Side-chain substitutions in a minibinder against a TerB family protein

The target is a TerB family tellurite resistance protein from Flavobacteriaceae.

Target sequence: MKNKLAKWSKSELKIYILLLSAKIDQEQSEAEINLIKSKTDPETFDKLYNEFCCDEEDDCFEKIEDAINHHEYTPTELNKLKQEILEVFLSDKNFSPKERYLERVFDNILY

Starting binder sequence: MRRRPTRRERRLALELLVAILRMDDEDFDEWAAGQEDLPDPRTWTEAQLIRMLDGYARIMRRR

The two are predicted to dock like this:
Amino acid sequence: MKNKLAKWSKSELKIYILLLSAKIDQEQSEAEINLIKSKTDPETFDKLYNEFCCDEEDDCFEKIEDAINHHEYTPTELNKLKQEILEVFLSDKNFSPKERYLERVFDNILY
Amino acid sequence: MRRRPTRRERRLALELLVAILRMDDEDFDEWAAGQEDLPDPRTWTEAQLIRMLDGYARIMRRR
Repeated sequence: MKNKLAKWSKSELKIYILLLSAKIDQEQSEAEINLIKSKTDPETFDKLYNEFCCDEEDDCFEKIEDAINHHEYTPTELNKLKQEILEVFLSDKNFSPKERYLERVFDNILY
Repeated sequence: MRRRPTRRERRLALELLVAILRMDDEDFDEWAAGQEDLPDPRTWTEAQLIRMLDGYARIMRRR
């Protein structure tokens, strides 16, 4: 039986990735956090936020890699996930070449 | 043809994600201008990802 660290649902993996992205961007964006909260229920958000706050960057990478290995995403699921991630980064409604590049990186990671 | 990323390729892509998020707009524009035109991100190889990360390291040395 594999390590239980990789038991996240697809929805939970999404929230964790969004939290990592928001932290690394280093903007104290209550708007970004509130948007992430709106994508899931309060219980799930609190669970992942508390776990994320204790994780170091290498821990985050290992957990994301493990969770991806547990799931197979359909093309429709990948597109929906990318759209939700971009919604967080495009909240100001301006074109951003950076955010388009992030979408391409997510295409590679989430394959 | 598209193939599944290796574990190392996926790790490098996560590192690239972090690098892009850390760059401000000016650094990102300079970094992006130096990048190869790679049409399908699902086919990115380890060597391509390392070159992207090397570009980031060069930008950071100026800071």

All structures and effects on binding described here are computed predictions, and none has been measured in a laboratory.

The first variant changes the binder's arginine 42 to proline and threonine 43 to phenylalanine, and is predicted to bind more tightly than the starting design. Arg42 lies against target Asp107 and Tyr111, whereas Pro42 only grazes Asp107. Position 43, previously without a stable contact, now meets target Asp107, Asn108 and Tyr111. Proline may stiffen the loop while the ring takes over its contacts, but the two contributions cannot be separated. This variant becomes the reference, the best design so far, on which new variants are built and against which they are judged.

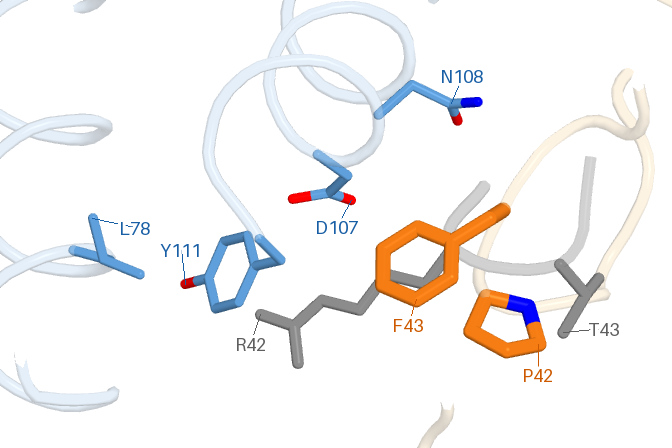
Arginine 42 to proline and threonine 43 to phenylalanine near target Asp107, Asn108 and Tyr111, with old side chains gray, new ones orange and target residues blue. Throughout, dashed lines are the polar contacts of just the one model drawn; a bond that most other predictions lack is treated as absent in the text.

Changing arginine 2 to tyrosine and glutamate 15 to glycine leaves predicted binding about the same. Position 2 loses a faint contact with target Tyr111, and position 15 only brushes target Phe61 in either form. Neither side chain appears to contribute much, and the reference stands.

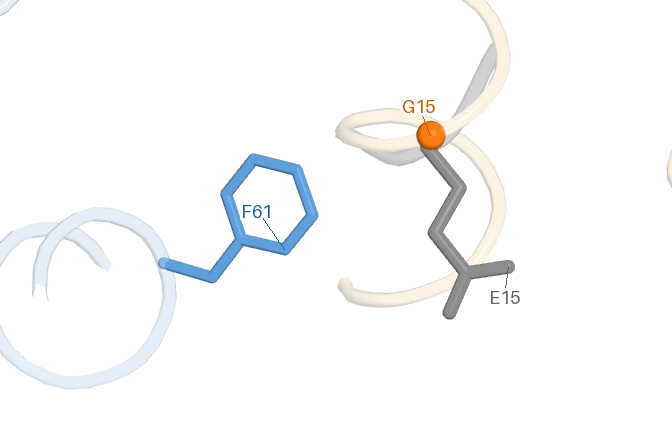
Glutamate 15 to glycine beside target Phe61.

The substitution of proline 5 to arginine is predicted to be helpful. Arg5 keeps the contacts with target Asn108 and Tyr111 and adds a hydrogen bond between its own backbone and that of Tyr111. Proline lacks an amide hydrogen and restricts the chain, so its removal may matter as much as the new side chain. Binder Arg10 also gains a hydrogen bond to the backbone of target Leu110. Arg5 is carried forward.

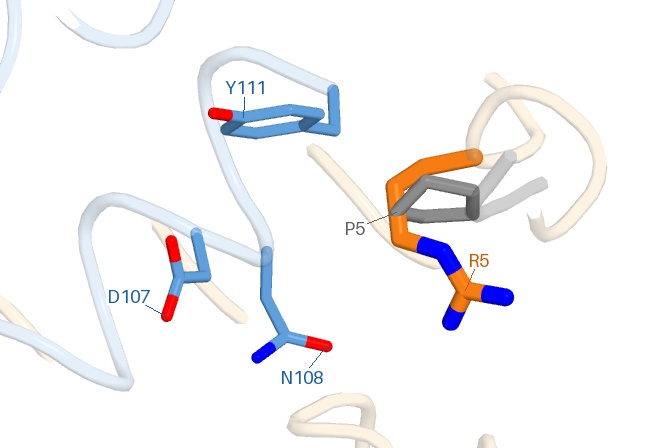
Proline 5 to arginine with target Asp107, Asn108 and Tyr111.

With arginine 22 to histidine and methionine 23 to tryptophan, the binder is predicted to bind more weakly. Arg22 rests against target Ile24 and forms a salt bridge with Glu57, which the shorter, mostly neutral histidine does not retain. Position 23 keeps its backbone hydrogen bond to target Lys98. The lost charge pair is a plausible cause, although tryptophan may share the blame, and neither substitution is kept.

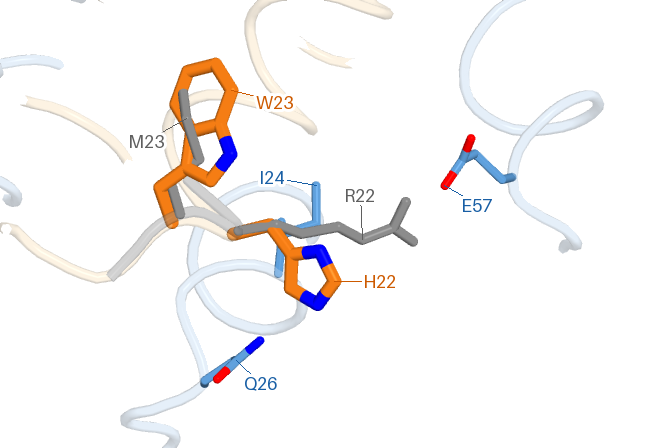
Arginine 22 to histidine and methionine 23 to tryptophan, with target Ile24, Gln26 and Glu57.

Combining arginine 7 to tyrosine with valine 18 to arginine is predicted to be harmful. Tyr7 hydrogen-bonds to target Glu65 but gives up the salt bridges to Glu65 and Asp66. Arg18 gains salt bridges to target Glu57 and Asp58 while losing valine's nonpolar contact with Ile24. The new charge pairs apparently do not repay these losses, and the variant is set aside.

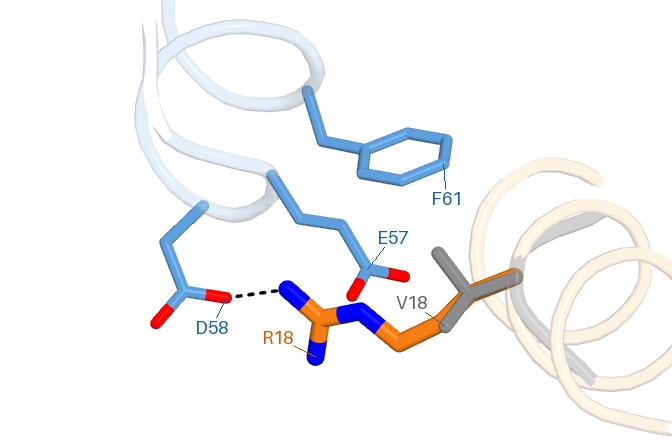
Valine 18 to arginine near target Glu57, Asp58 and Phe61, with the old binder superimposed on the new pose.

Changing alanine 13 to histidine is predicted to weaken binding. Alanine fits against target Asn108 and Ile109, and histidine reaches Val105 as well. However, binder Arg10 loses its hydrogen bond to target Leu110, and binder Ile20 loses its bond to target Lys98. This suggests that the larger ring disturbs the seating of the first helix, and Ala13 stays.

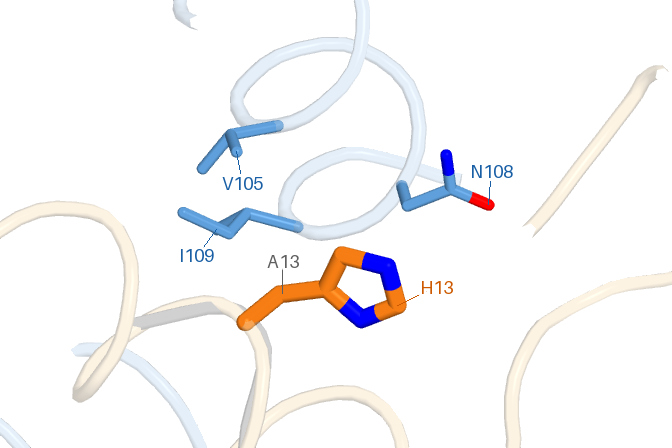
Alanine 13 to histidine against target Val105, Asn108 and Ile109.

The pairing of isoleucine 20 to valine and glycine 55 to serine is predicted to be harmless, though without benefit. Valine is one carbon smaller yet preserves the contacts with target Lys98 and Leu102, including the backbone hydrogen bond to Lys98. Position 55, in the third helix, has no lasting contact with the target in either form. The reference is unchanged.

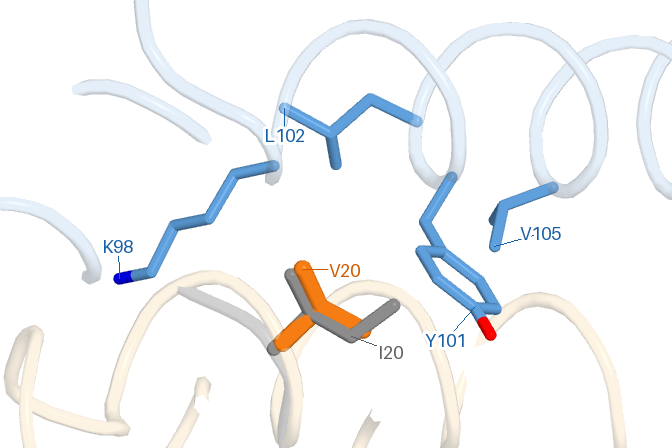
Isoleucine 20 to valine among target Lys98, Tyr101, Leu102 and Val105.

On its own, glutamate 15 to arginine makes no appreciable difference to predicted binding. Both residues merely skim target Phe61, so even a charge reversal seems to be tolerated at this edge of the interface. The variant is not adopted.

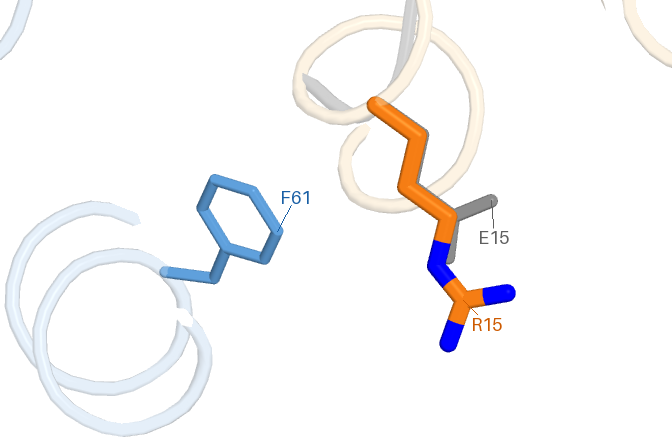
Glutamate 15 to arginine beside target Phe61.

A variant carrying arginine 10 to isoleucine is predicted to bind more weakly. Both side chains touch target Ile68, but arginine also donates hydrogen bonds to the backbone of Ile109, Leu110 and Tyr111 at the target's C terminus. Isoleucine's side chain has no donor, and the backbone bond between binder Arg5 and target Tyr111 disappears too. Arg10 appears to secure this end of the interface and is retained.

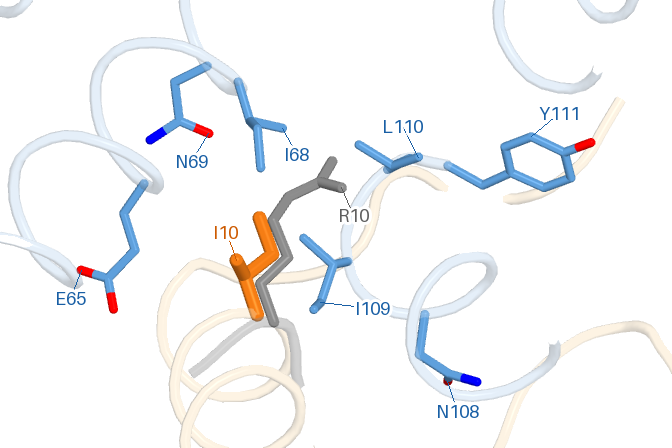
Arginine 10 to isoleucine, with target residues including Ile68, Ile109, Leu110 and Tyr111.

Together, leucine 38 to aspartate and phenylalanine 43 to glutamine are predicted to be neutral. Asp38 gives up leucine's contacts with target Arg100, Tyr101 and Arg104, and Gln43 only grazes the surface that phenylalanine covers. A new salt bridge from binder Arg2 to target Asp107 may compensate, but the contacts do not fully explain the tolerance. The reference keeps Leu38 and Phe43.

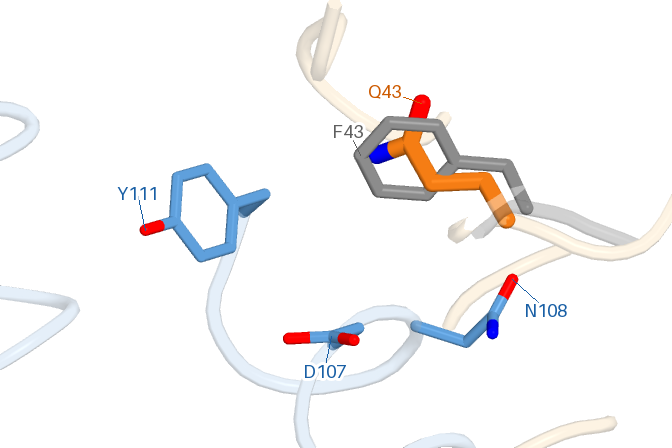
Phenylalanine 43 to glutamine near target Asp107, Asn108 and Tyr111.

Weaker binding is predicted for arginine 10 to lysine with leucine 14 to proline. Lys10 pairs with target Glu65 instead of bonding to the C-terminal backbone. Leu14 nestles among target Phe61, Ile64, Glu65 and Ile109, of which proline retains only Phe61, and proline also tends to distort a helix. Either substitution could account for the result, and both are discarded.

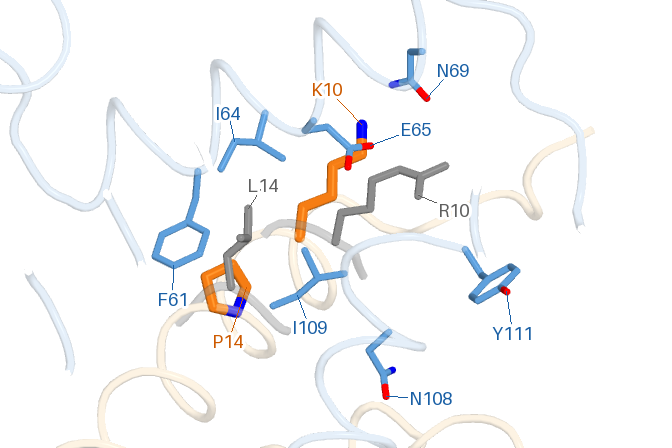
Arginine 10 to lysine and leucine 14 to proline, with target residues including Phe61, Ile64, Glu65 and Ile109.

With glutamate 15 to arginine and proline 39 to leucine, the binder is predicted to bind more tightly. Pro39, in the second helix, scarcely reaches target Arg104, whereas Leu39 lies against target Arg100 and Tyr101 and makes a backbone hydrogen bond to Arg104. Arg15 still only skims target Phe61 and is neutral alone, so the gain probably comes from leucine's longer nonpolar side chain or freer backbone. Both substitutions enter the reference.

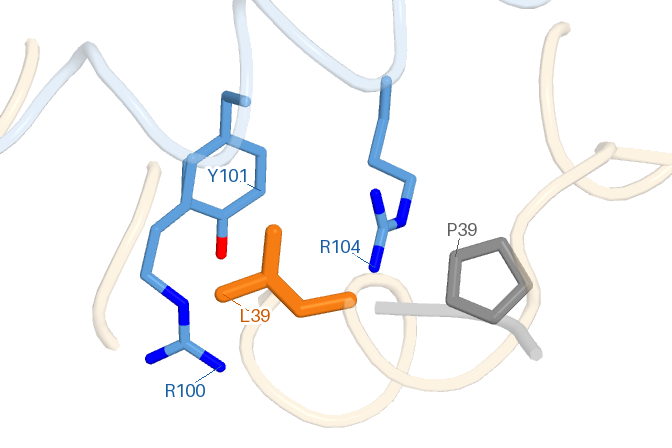
Proline 39 to leucine near target Arg100, Tyr101 and Arg104, with the old binder superimposed on the new pose.

The substitution of leucine 14 to isoleucine is predicted to be very harmful. Isoleucine still meets target Phe61, Ile64 and Ile109 but no longer Glu65, while binder Arg7 and Val18 lose close packing with target Glu65 and Glu57, respectively. Branching nearer the backbone may spoil the fit, although these modest changes hardly explain so large an effect. Leu14 stays.

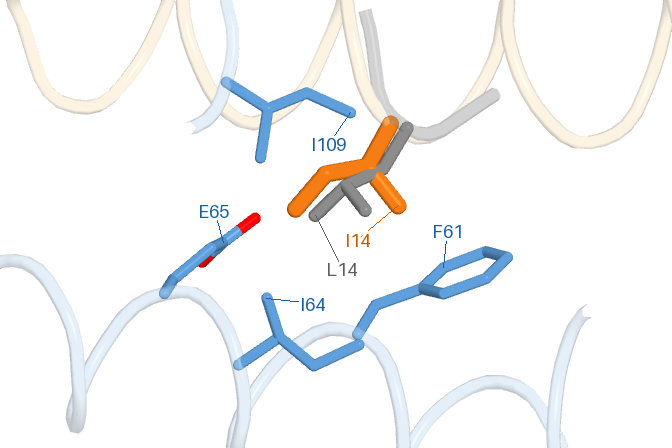
Leucine 14 to isoleucine among target Phe61, Ile64, Glu65 and Ile109.

Tested alone, isoleucine 20 to valine is predicted to be harmless. The contacts with target Lys98 and Leu102 again persist, which suggests that isoleucine's extra carbon is dispensable. With nothing gained, the reference keeps Ile20.

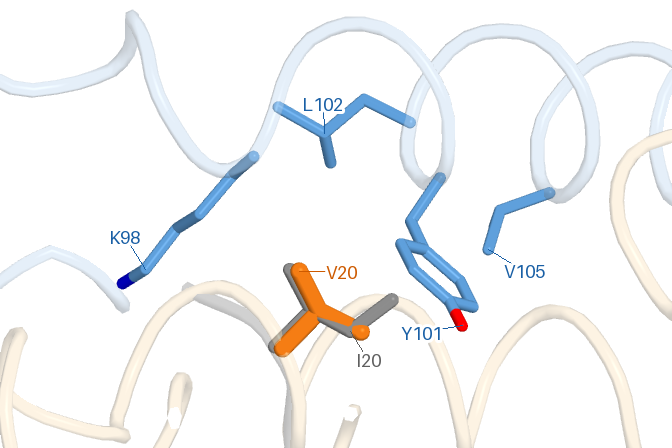
Isoleucine 20 to valine beside target Lys98, Tyr101, Leu102 and Val105.

The variant with arginine 4 to lysine and leucine 17 to phenylalanine is predicted to bind more weakly. Position 4 has only glancing contacts before and after. Phe17 keeps leucine's contacts with target Val105, Phe106 and Ile109 and adds Leu102, so lost packing does not explain the result. The rigid ring may crowd this hydrophobic patch, but its effect is not isolated. Neither substitution is kept.

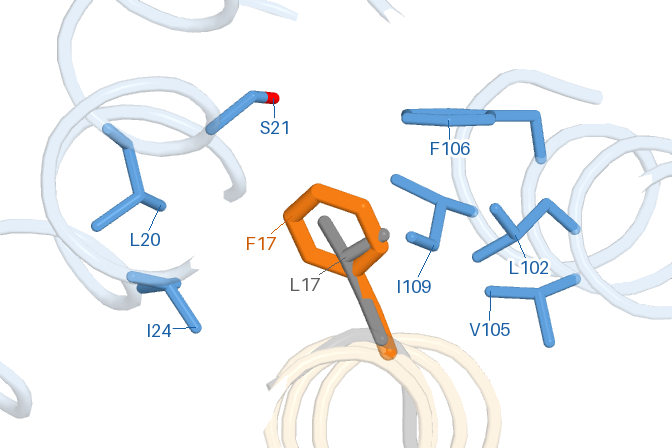
Leucine 17 to phenylalanine, with target residues including Leu102, Val105, Phe106 and Ile109.

Predicted binding holds steady with valine 18 to alanine and isoleucine 20 to valine. Ala18 no longer reaches target Glu57 or Phe61 but still touches Ile24, and Val20 behaves as before. Since Arg18 loses Ile24 in a variant predicted to be weaker, that may be the more useful contact at this position. The reference remains in place.

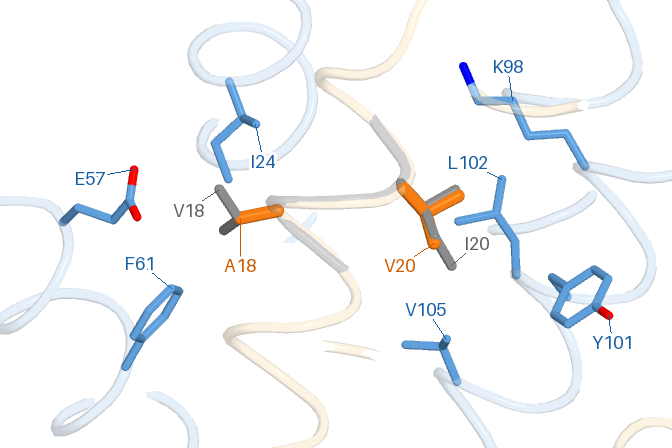
Valine 18 to alanine and isoleucine 20 to valine, with target residues including Ile24, Phe61, Lys98 and Leu102.

Changing arginine 4 to serine and alanine 13 to methionine is predicted to make binding much weaker. Ser4 loses arginine's faint contacts. Met13 adds target Ile109 to alanine's contact with Asn108, but binder Arg5 loses both its packing and its backbone bond with target Tyr111. As with histidine, bulk at position 13 seems to dislodge nearby contacts, though serine may contribute. The variant is dropped.

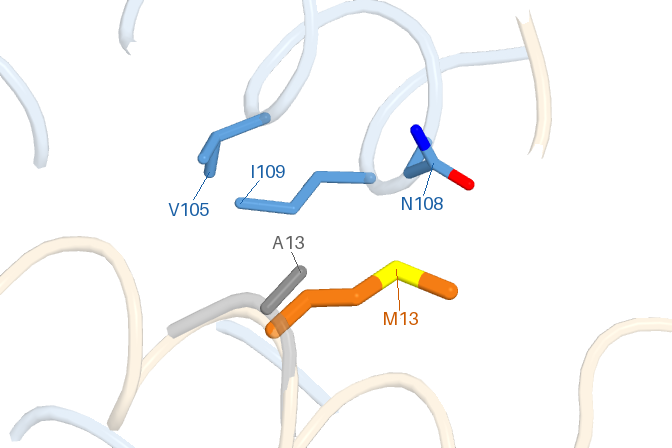
Alanine 13 to methionine against target Val105, Asn108 and Ile109.

The combination of arginine 22 to phenylalanine and proline 41 to glutamate is predicted to be strongly harmful. Phe22 touches target Leu20, Glu56, Glu57 and Cys60 but cannot form the salt bridge to Glu57, while Glu41 gains a backbone hydrogen bond to target Arg104. Farther away, binder Arg7 loses its salt bridges to target Glu65 and Asp66. Lost charge pairing along the first helix may outweigh the added contacts, although neither substitution is tested alone. Both are rejected.

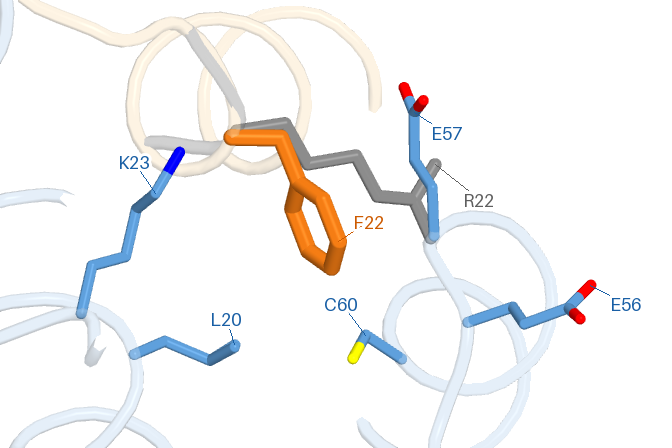
Arginine 22 to phenylalanine near target Leu20, Glu56, Glu57 and Cys60, with the old binder superimposed on the new pose.

With leucine 14 to asparagine and arginine 15 to glutamate, the binder is predicted to bind far more weakly. Asn14 retains target Phe61 and Ile109 but loses Ile64 and Glu65, and Glu15 makes no stable contact. Because position 15 tolerates either charge in an earlier comparison, the likelier cause is the polar amide placed in a largely hydrophobic site. The reference is retained.

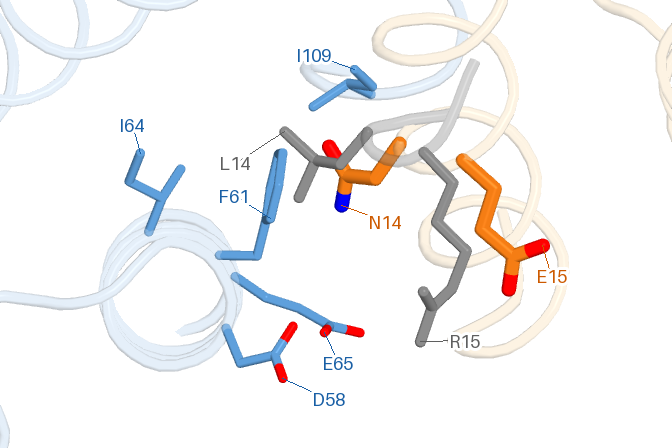
Leucine 14 to asparagine and arginine 15 to glutamate, with target Asp58, Phe61, Ile64, Glu65 and Ile109.

The best design overall carries proline 5 to arginine, glutamate 15 to arginine, proline 39 to leucine, arginine 42 to proline and threonine 43 to phenylalanine. It is predicted to bind far more tightly than the starting design, and its interface is modelled with confidence.

Final binder sequence: MRRRRTRRERRLALRLLVAILRMDDEDFDEWAAGQEDLLDPPFWTEAQLIRMLDGYARIMRRR

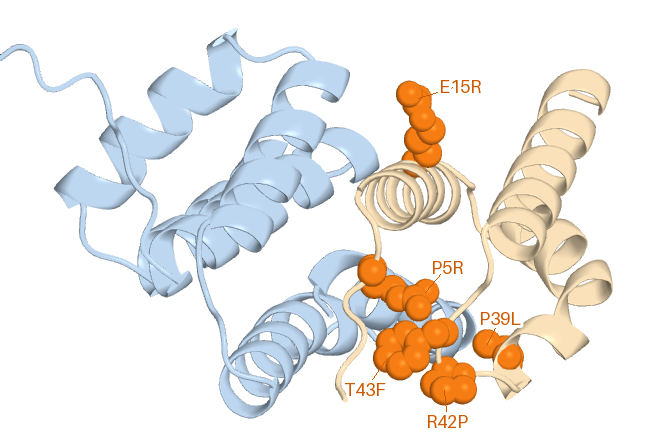
The final complex, with the target pale blue, the binder pale orange and side chains that differ from the start as orange spheres.

The predictions favor a binder whose first helix lays closely fitting nonpolar side chains against target Phe61, Ile64, Val105, Phe106 and Ile109. Position 14 calls for leucine, with even isoleucine a poor replacement. Position 13 does best as a small alanine, and position 17 probably prefers leucine to phenylalanine. Positions 18 and 20 accept smaller nonpolar residues, and position 15 is permissive. Around this core, arginine is favored at position 10, where it bonds to the target's C-terminal backbone. Paired substitutions suggest the same at position 7, opposite target Glu65 and Asp66, and at position 22, opposite target Glu57.

The predicted gains arise outside that helix, from Arg5 beside target Tyr111, probably from Leu39 against target Arg100 and Tyr101, and from Pro42 and Phe43 as a pair, although the ring at 43 does not appear essential. The changes to avoid are bulk at position 13, altered shape or polarity at position 14 and removal of the anchoring arginines, even when the replacement touches more of the target.